The target is a DUF3841 domain-containing protein from Oribacterium sp. oral taxon 078.

Target sequence: MKRELWTVQNKRVLEELLSSGCYRVKRSYVMEKYGESAWIFQTAYDFFLRELRSRIAAPEGAESPVWLFSDSQSLFRAEGEILMRLEISREELLFFDARDWNRVLNLSYLGGEEERERFRRELLRQGIRSEESVFQSAFYPLQRAKIQKSWRRLFEAEEEAIGKSYRQAASWQLKREWLMDYSVL

Starting minibinder sequence: DDLKEKILDLKKFMKDSDDNSRLFKEYKKAFKEYDDSSSSDDSEEVEEAMFYVDQYFFQKFFYKI

Modelled complex:
Amino acid sequence: MKRELWTVQNKRVLEELLSSGCYRVKRSYVMEKYGESAWIFQTAYDFFLRELRSRIAAPEGAESPVWLFSDSQSLFRAEGEILMRLEISREELLFFDARDWNRVLNLSYLGGEEERERFRRELLRQGIRSEESVFQSAFYPLQRAKIQKSWRRLFEAEEEAIGKSYRQAASWQLKREWLMDYSVL
Amino acid sequence: DDLKEKILDLKKFMKDSDDNSRLFKEYKKAFKEYDDSSSSDDSEEVEEAMFYVDQYFFQKFFYKI
Repeated sequence: MKRELWTVQNKRVLEELLSSGCYRVKRSYVMEKYGESAWIFQTAYDFFLRELRSRIAAPEGAESPVWLFSDSQSLFRAEGEILMRLEISREELLFFDARDWNRVLNLSYLGGEEERERFRRELLRQGIRSEESVFQSAFYPLQRAKIQKSWRRLFEAEEEAIGKSYRQAASWQLKREWLMDYSVL
Repeated sequence: DDLKEKILDLKKFMKDSDDNSRLFKEYKKAFKEYDDSSSSDDSEEVEEAMFYVDQYFFQKFFYKI
């Protein structure tokens, strides 16, 4: 079964897709673009990649996800970029709630409001000021493990239970045959 | 709420700035302040504003590759 998805990308991505038939993201490109400033998000990406690999076999050369959206109005646009509309088989996609992913990207405990408050109070009782600081130190392995275990919830919601404006997806690649149309912004 | 105003000010700063290192630092500060205000009297408006800033930041700097 196919899903309709959108992404906004640089013109180079469209050019590669049309000329080569596919587009795949290298991990080195991501690291070079953001350097030392990206280290915090690297932890979340490593988690996401492990989960993605366990669910969808990565094709050769695919090292980082292509990020996709279920609602074209969720995308921020800039002049000269390409808005792509895609139809992709469900088997190629991992869906998740963007709100939850934003918390994981910030190394935050993932759970309901009361659960998060209980966890935060436990950290405070132990003299730990923030969830991020748990990852900056070797002294808190149990707390780090608890936070990372909570991140498994990212994939528990069924696709259809996620409102379209929050329904994000990841794929290992784009393929030319998935591209239904595009427009220059 | 002062938090909502700070988040909206960050949106303006992100739009007007081309200093990526500064933008990362300001984003992380805003998220920490937002996250630290949990269980507060904050409204859905603050959550919606932070989600907008999150998405703007990640789409601009991480998802377009």

All structures and effects described here came from computation and interface scoring, and none was measured by experiment.

Round 1 tested Y56L+Q59I in the binder's third helix. Y56 lay against target F76, while Q59 touched target F69, L75 and F76 and hydrogen-bonded to the backbone of S74 and F76. The pair was predicted to impair binding severely, and the starting sequence remained the working design. No reliable pose emerged. Isoleucine cannot make glutamine's side-chain hydrogen bonds, a plausible cause, although the swaps were not tested separately.

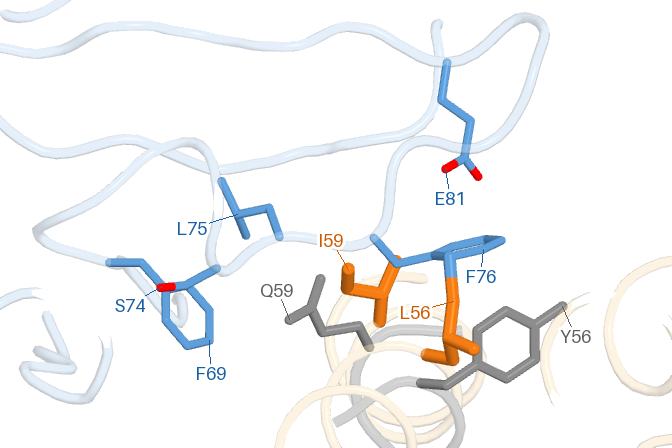
Q59I and Y56L near target F69, S74, L75 and F76, with old side chains gray, new ones orange and target residues blue. Dashes in these pictures mark polar contacts in a single prediction; only those that persist from model to model count as bonds in the text.

Round 2 made I65H at the binder's C-terminus, where isoleucine touched target Y29 and V30 and formed backbone hydrogen bonds with Q9 and Y23. The modelled interaction got stronger, and this became the working design. Histidine kept the bond to target Q9 and settled against Y23 and V25. It may have fitted this site better than a side chain that branches close to the backbone.

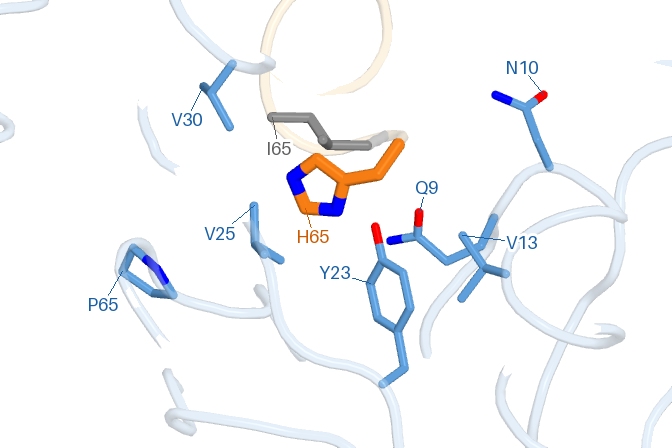
I65H among target Q9, Y23, V25 and V30.

Round 3 tried Y63Q at the end of the third helix. The tyrosine rested on target W67 and F69 and hydrogen-bonded to W101. The variant was far inferior by the score and was discarded. Glutamine still touched target W67 and bonded to Q168, but lost F69 and W101. This aromatic pocket probably needed the broad ring and polar tip that tyrosine supplied.

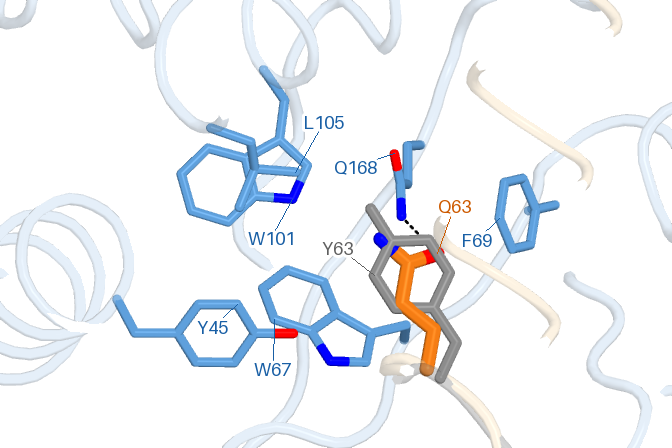
Y63Q beside target W67, F69, W101 and Q168.

Round 4 combined K12S+F24L+F31W+H65Q. Binder K12 had no lasting contact. In the second helix, F24 touched target Y34 and S37, and F31 touched R103 and N106, while the terminal H65 met Y23 and V25. The set was predicted to be neutral and was not kept. L24 lay against target S37 and F41, S12 stayed free, and W31 and Q65 kept their predecessors' partners, which may explain why little changed.

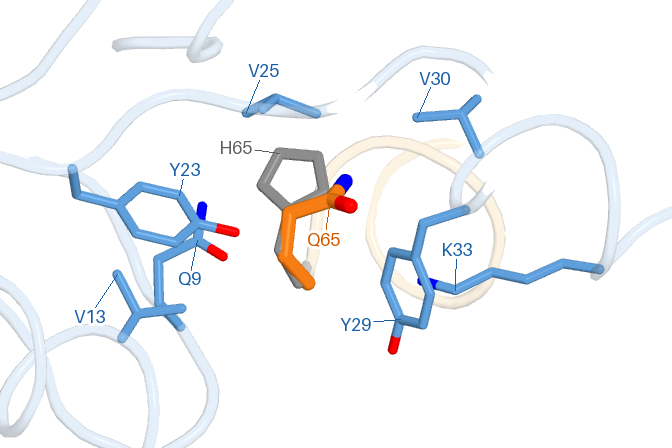
H65Q near target Q9, Y23 and V25.

Round 5 introduced F24L+Y27F+Y34F+Q55I. Binder F24 touched target Y34 and S37, and Y27 touched target F41 and bonded to N106. The binder's own Y34 grazed target R103, and Q55 bonded to target N102. The modelled interaction got much weaker, and the variant was dropped. No dependable pose was found. Three swaps removed polar groups, so lost hydrogen bonding may have contributed, but no single swap could be blamed.

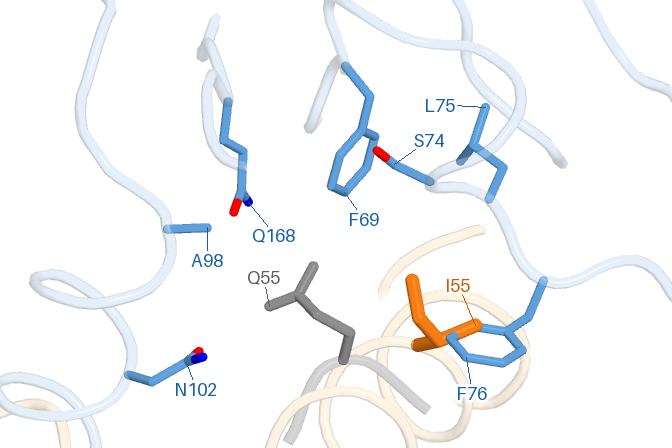
Q55I, with the variant laid onto the earlier design's pose, near target F69, F76, A98 and N102.

Round 6 paired N20Y+D35N in the second helix. N20 only brushed target Y34, while D35 formed salt bridges with target R103 and R116 but sat close to the negatively charged E131. The pair was predicted to improve binding and joined the working design. Y20 rested on target Y34 and bonded to S37, and N35 bonded to target R103 and E131. The added ring, relief of charge repulsion, or both could account for the gain.

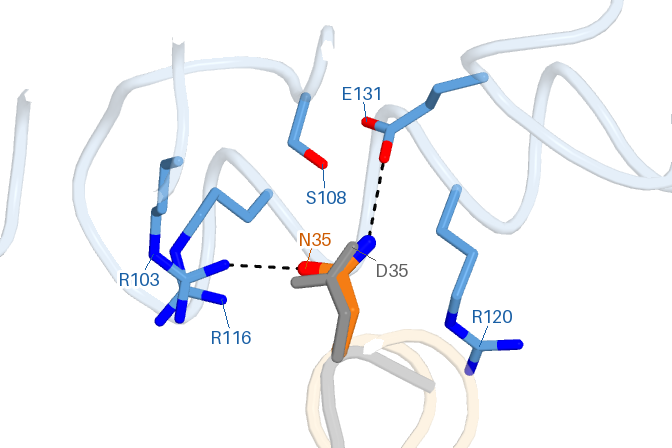
D35N among target R103, R116, R120 and E131.

Round 7 examined F51Y in the third helix, where phenylalanine lay across target A98, R99 and Y166. The swap was predicted to be neutral, so F51 stayed. Tyrosine preserved those contacts and added a hydrogen bond to the backbone of target S165. That bond perhaps only repaid the cost of taking the hydroxyl out of water.

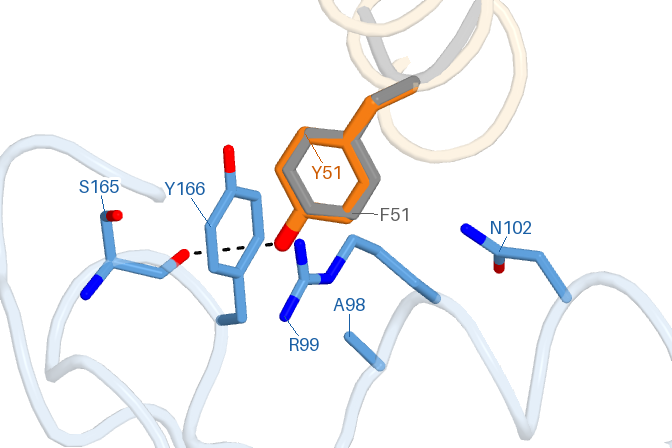
F51Y beside target A98, R99, S165 and Y166.

Round 8 made Y56N, replacing a ring whose partner was target F76. The modelled interaction was essentially unchanged, and the swap was left behind. Asparagine still reached target F76, which binder K60 now touched too. An aromatic ring seemed unnecessary at this position.

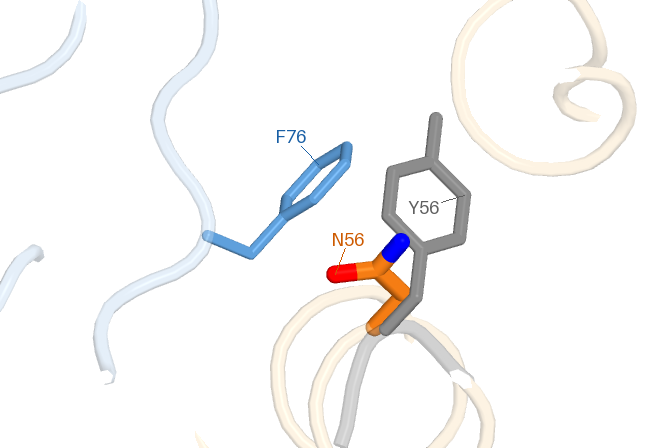
Y56N next to target F76.

Round 9 tested F62I+H65Q. Binder F62 nestled among target Y34, A38 and F41, while H65 touched target Y23 and V25 and made backbone bonds to Q9, N10 and R12. The variant was level with the working design by the score and did not replace it. I62 met target F41 and Y45, and Q65 shifted to V25 and Y29 without those backbone bonds. New contacts apparently offset the lost ones.

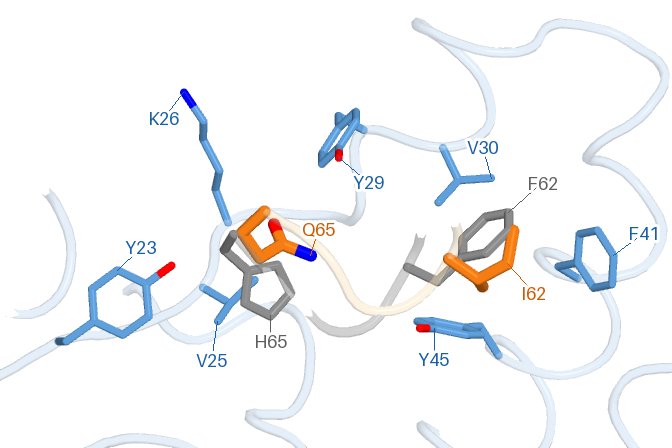
H65Q and F62I with target V25, Y29, F41 and Y45.

Round 10 brought together F24L+F31Y+Y56E+H65F. Binder F24 touched target S37 and F41, F31 touched R103, N106 and S108, Y56 touched F76, and H65 touched Y23 and V25. Predicted binding hardly moved, and none of the swaps was retained. L24 kept target F41, Y31 kept N106 and bonded to S108, E56 kept F76, and F65 added packing against Q9 and V30. Each position held on to a partner, which likely explained the tolerance.

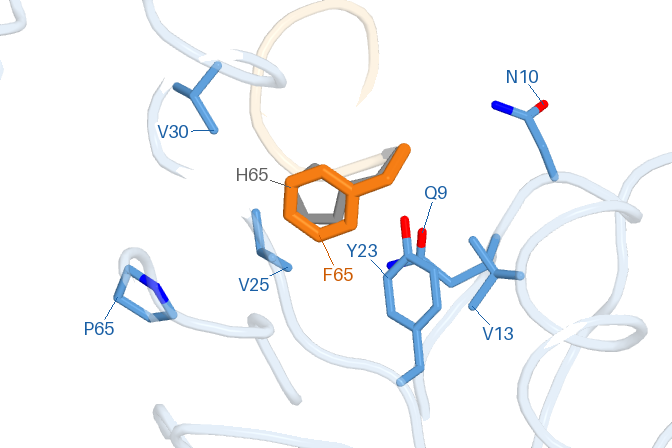
H65F among target Q9, Y23, V25 and V30.

Round 11 tried Q55M. Binder Q55 touched target F76 and hydrogen-bonded to N102. The effect was predicted to be neutral, and glutamine stayed. Methionine gave up the bond but reached target F69 and A98, suggesting that flexible nonpolar packing could substitute for it.

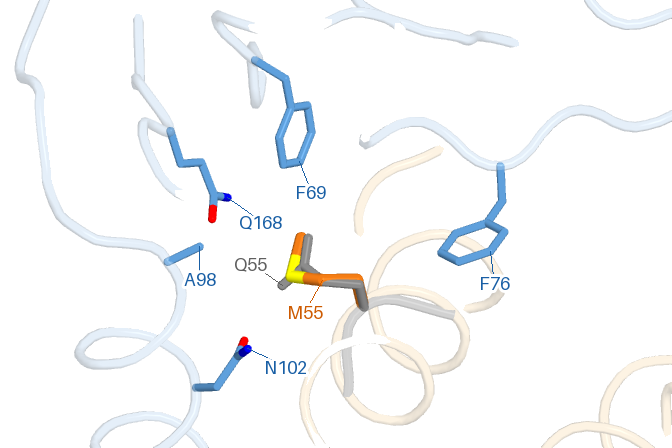
Q55M near target F69, F76, A98 and N102.

Round 12 made K32P+Q59R. K32, in the binder's second helix, bonded to the backbone of target R129, and Q59 bonded to that of S74 and F76. The pair was predicted to be strongly deleterious and was rejected. The model could not place the binder with confidence. Proline may have disrupted the helix, or the longer, charged arginine may not have fitted glutamine's niche.

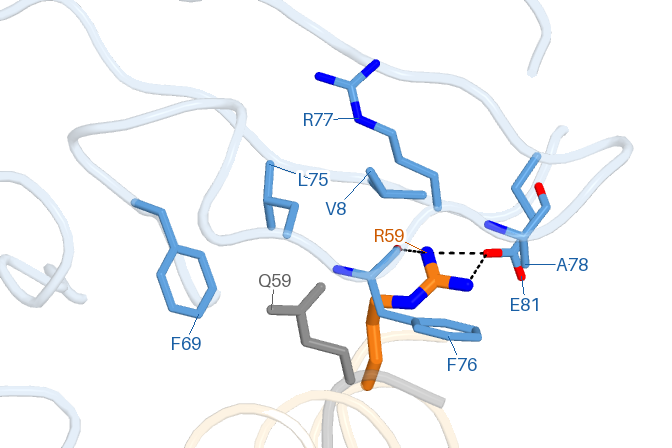
Q59R beside target F69, L75, F76 and E81.

Round 13 combined Y20M+N35D+D54Y+Q55N. Binder Y20 engaged target Y34 and S37, N35 bonded to target R103 and E131, and D54 and Q55 both bonded to target N102. The set was predicted to weaken binding greatly and was set aside. M20 only skimmed target S37, D35 regained its salt bridges, and N55 bonded to the backbone of target S74. Y54 spread across target A98, W101, N102, L105 and Q168. Undoing the gains of round 6 may have hurt, as may crowding by the large ring at 54.

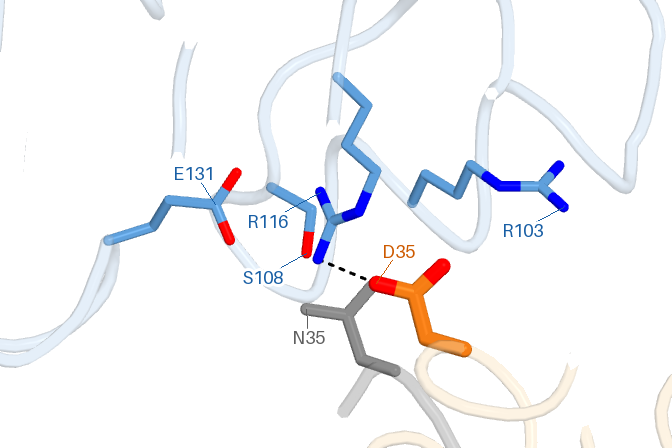
N35D among target R103, S108, R116 and E131.

Round 14 tested Y52F+Y56W, changing two binder rings that both rested on target F76. The modelled interaction became far weaker, so both tyrosines stayed. The new rings still touched target F76, and these local contacts did not explain the drop. Farther away, binder F31 and N35 lost contact with target R103, possibly because bulky tryptophan shifted the binder.

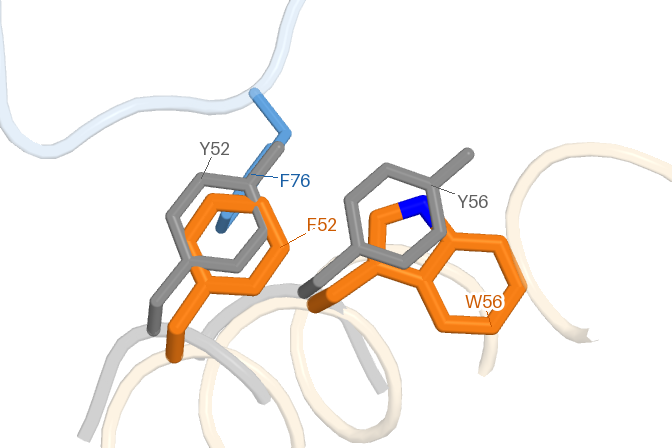
Y52F and Y56W around target F76.

Round 15 introduced F31W+S37Q+D54S+Y56I. Binder F31 touched target R103, N106 and S108, the binder's loop residue S37 had no regular partner, D54 bonded to target N102, and Y56 touched target F76. This variant was superior by the score and became the working design. W31 kept target R103 and N106 and hydrogen-bonded to S108, Q37 grazed R120, S54 touched N102, and I56 kept F76. Binder K15 and K60 also reached target F76, and binder S38 bonded to target E117. The benefit may have been shared, especially since F31W had appeared in a neutral set earlier.

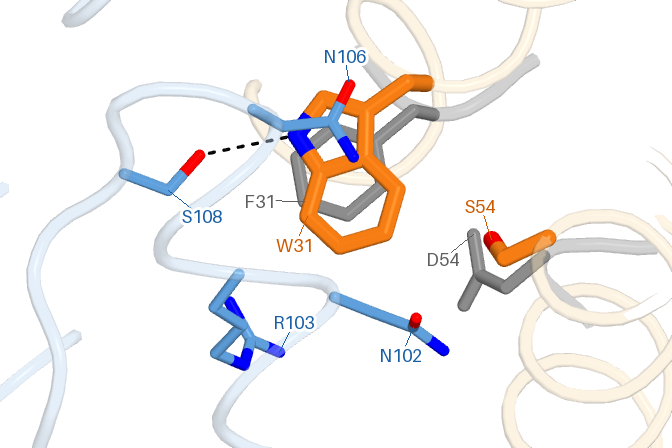
F31W and D54S with target N102, R103, N106 and S108.

Round 16 made S38P+S39D in the loop after the binder's second helix, where both serines hydrogen-bonded to target E117. The pair was predicted to be neutral and was not adopted. P38 just brushed target R120, and D39 had no persistent contact. The bonds to target E117, probably exposed to water, seemed to be worth little.

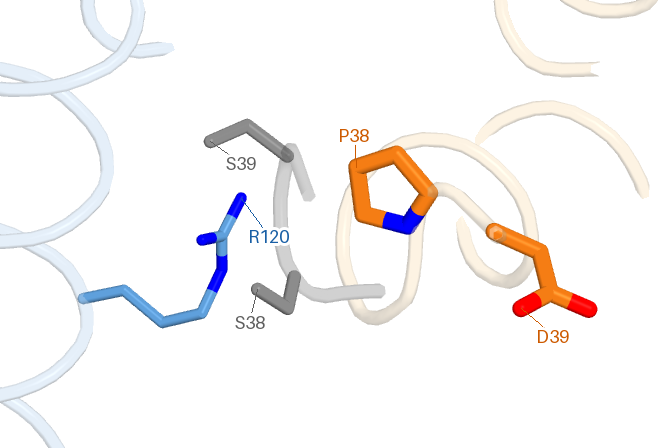
S39D and S38P near target R120, with the old binder laid onto the new pose.

Round 17 tried K15I+Q37L+S54P+F61M. Binder K15 touched target F76, Q37 grazed R120, S54 touched N102, and F61 lay against target Y34. The set was predicted to impair binding drastically and was abandoned. No trustworthy pose resulted. A proline within the third helix was a likely culprit, though losing the ring at 61, or either other swap, could also have mattered.

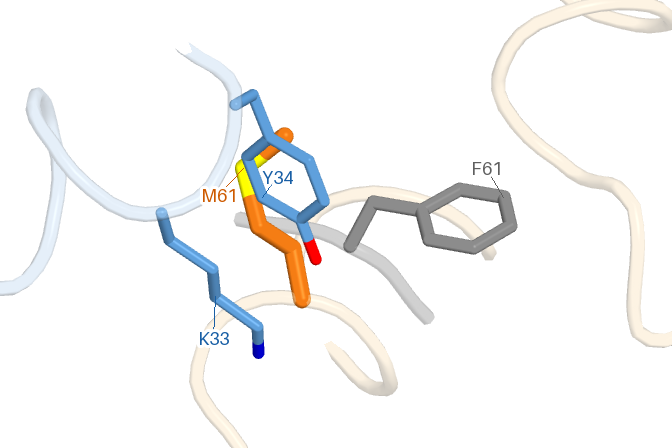
F61M near target K33 and Y34, with the variant laid onto the earlier design's pose.

Round 18 tested Y20F+F24L+W31R+Q55K. Binder Y20 bonded to target S37, F24 touched target S37, I40 and F41, W31 rested on R103 and N106, and Q55 bonded to N102. The modelled interaction got weaker, and the working design stood. F20 lost its hydrogen bond, L24 lost target I40, and K55 moved to target S74. R31 placed a positive charge beside target R103, and binder N35 lost its bonds to R103 and E131. Repulsion was a plausible contributor, though it was not isolated.

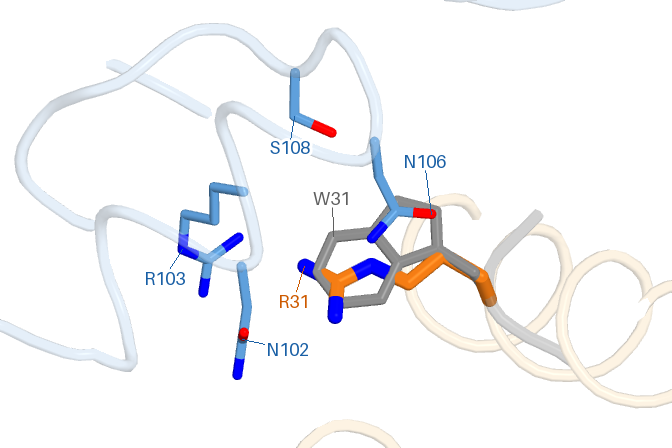
W31R beside target N102, R103, N106 and S108.

The best design came from round 15. It carried N20Y+F31W+D35N+S37Q+D54S+Y56I+I65H and was predicted, with a confidently modelled interface, to bind far more strongly than the starting design.

Final sequence: DDLKEKILDLKKFMKDSDDYSRLFKEYKKAWKEYNDQSSSDDSEEVEEAMFYVSQIFFQKFFYKH

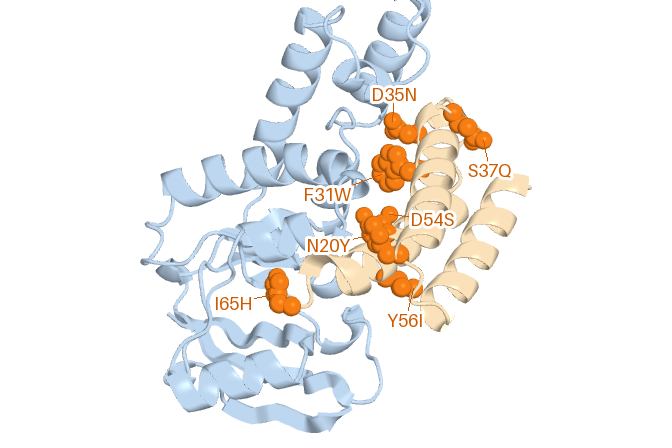
The whole final complex, with the target pale blue, the binder pale orange and side chains that differ from the start shown as orange spheres.

For this target, the predictions favored an interface built on the binder's third helix and its tail. The clearest requirement was tyrosine at 63, packed against target W67 and F69 and bonded to W101. Glutamine at 59, bonded to the backbone of the target's S74 to F76 stretch, also looked important, although it was only ever changed alongside another residue. Binder F57, F58, F61 and F62 covered the target patch around Y34 and F41, with isoleucine tolerated at 62 in one pairing. At 65, histidine was preferred to isoleucine, and glutamine or phenylalanine appeared acceptable.

Along the second helix, the predictions favored tyrosine at 20 together with asparagine at 35, a neutral side chain able to bond to both target R103 and E131. Position 31 suited an aromatic ring next to target R103 and N106. There was more freedom at binder 24, 38, 39, 51, 55 and 56, though some variants changed there fared badly. The changes to avoid were loss of the ring at 63 and, on the weaker evidence of combined swaps, replacement of Q59, prolines within helices, positive charge at 31, and very bulky residues such as tyrosine at 54 or tryptophan at 56.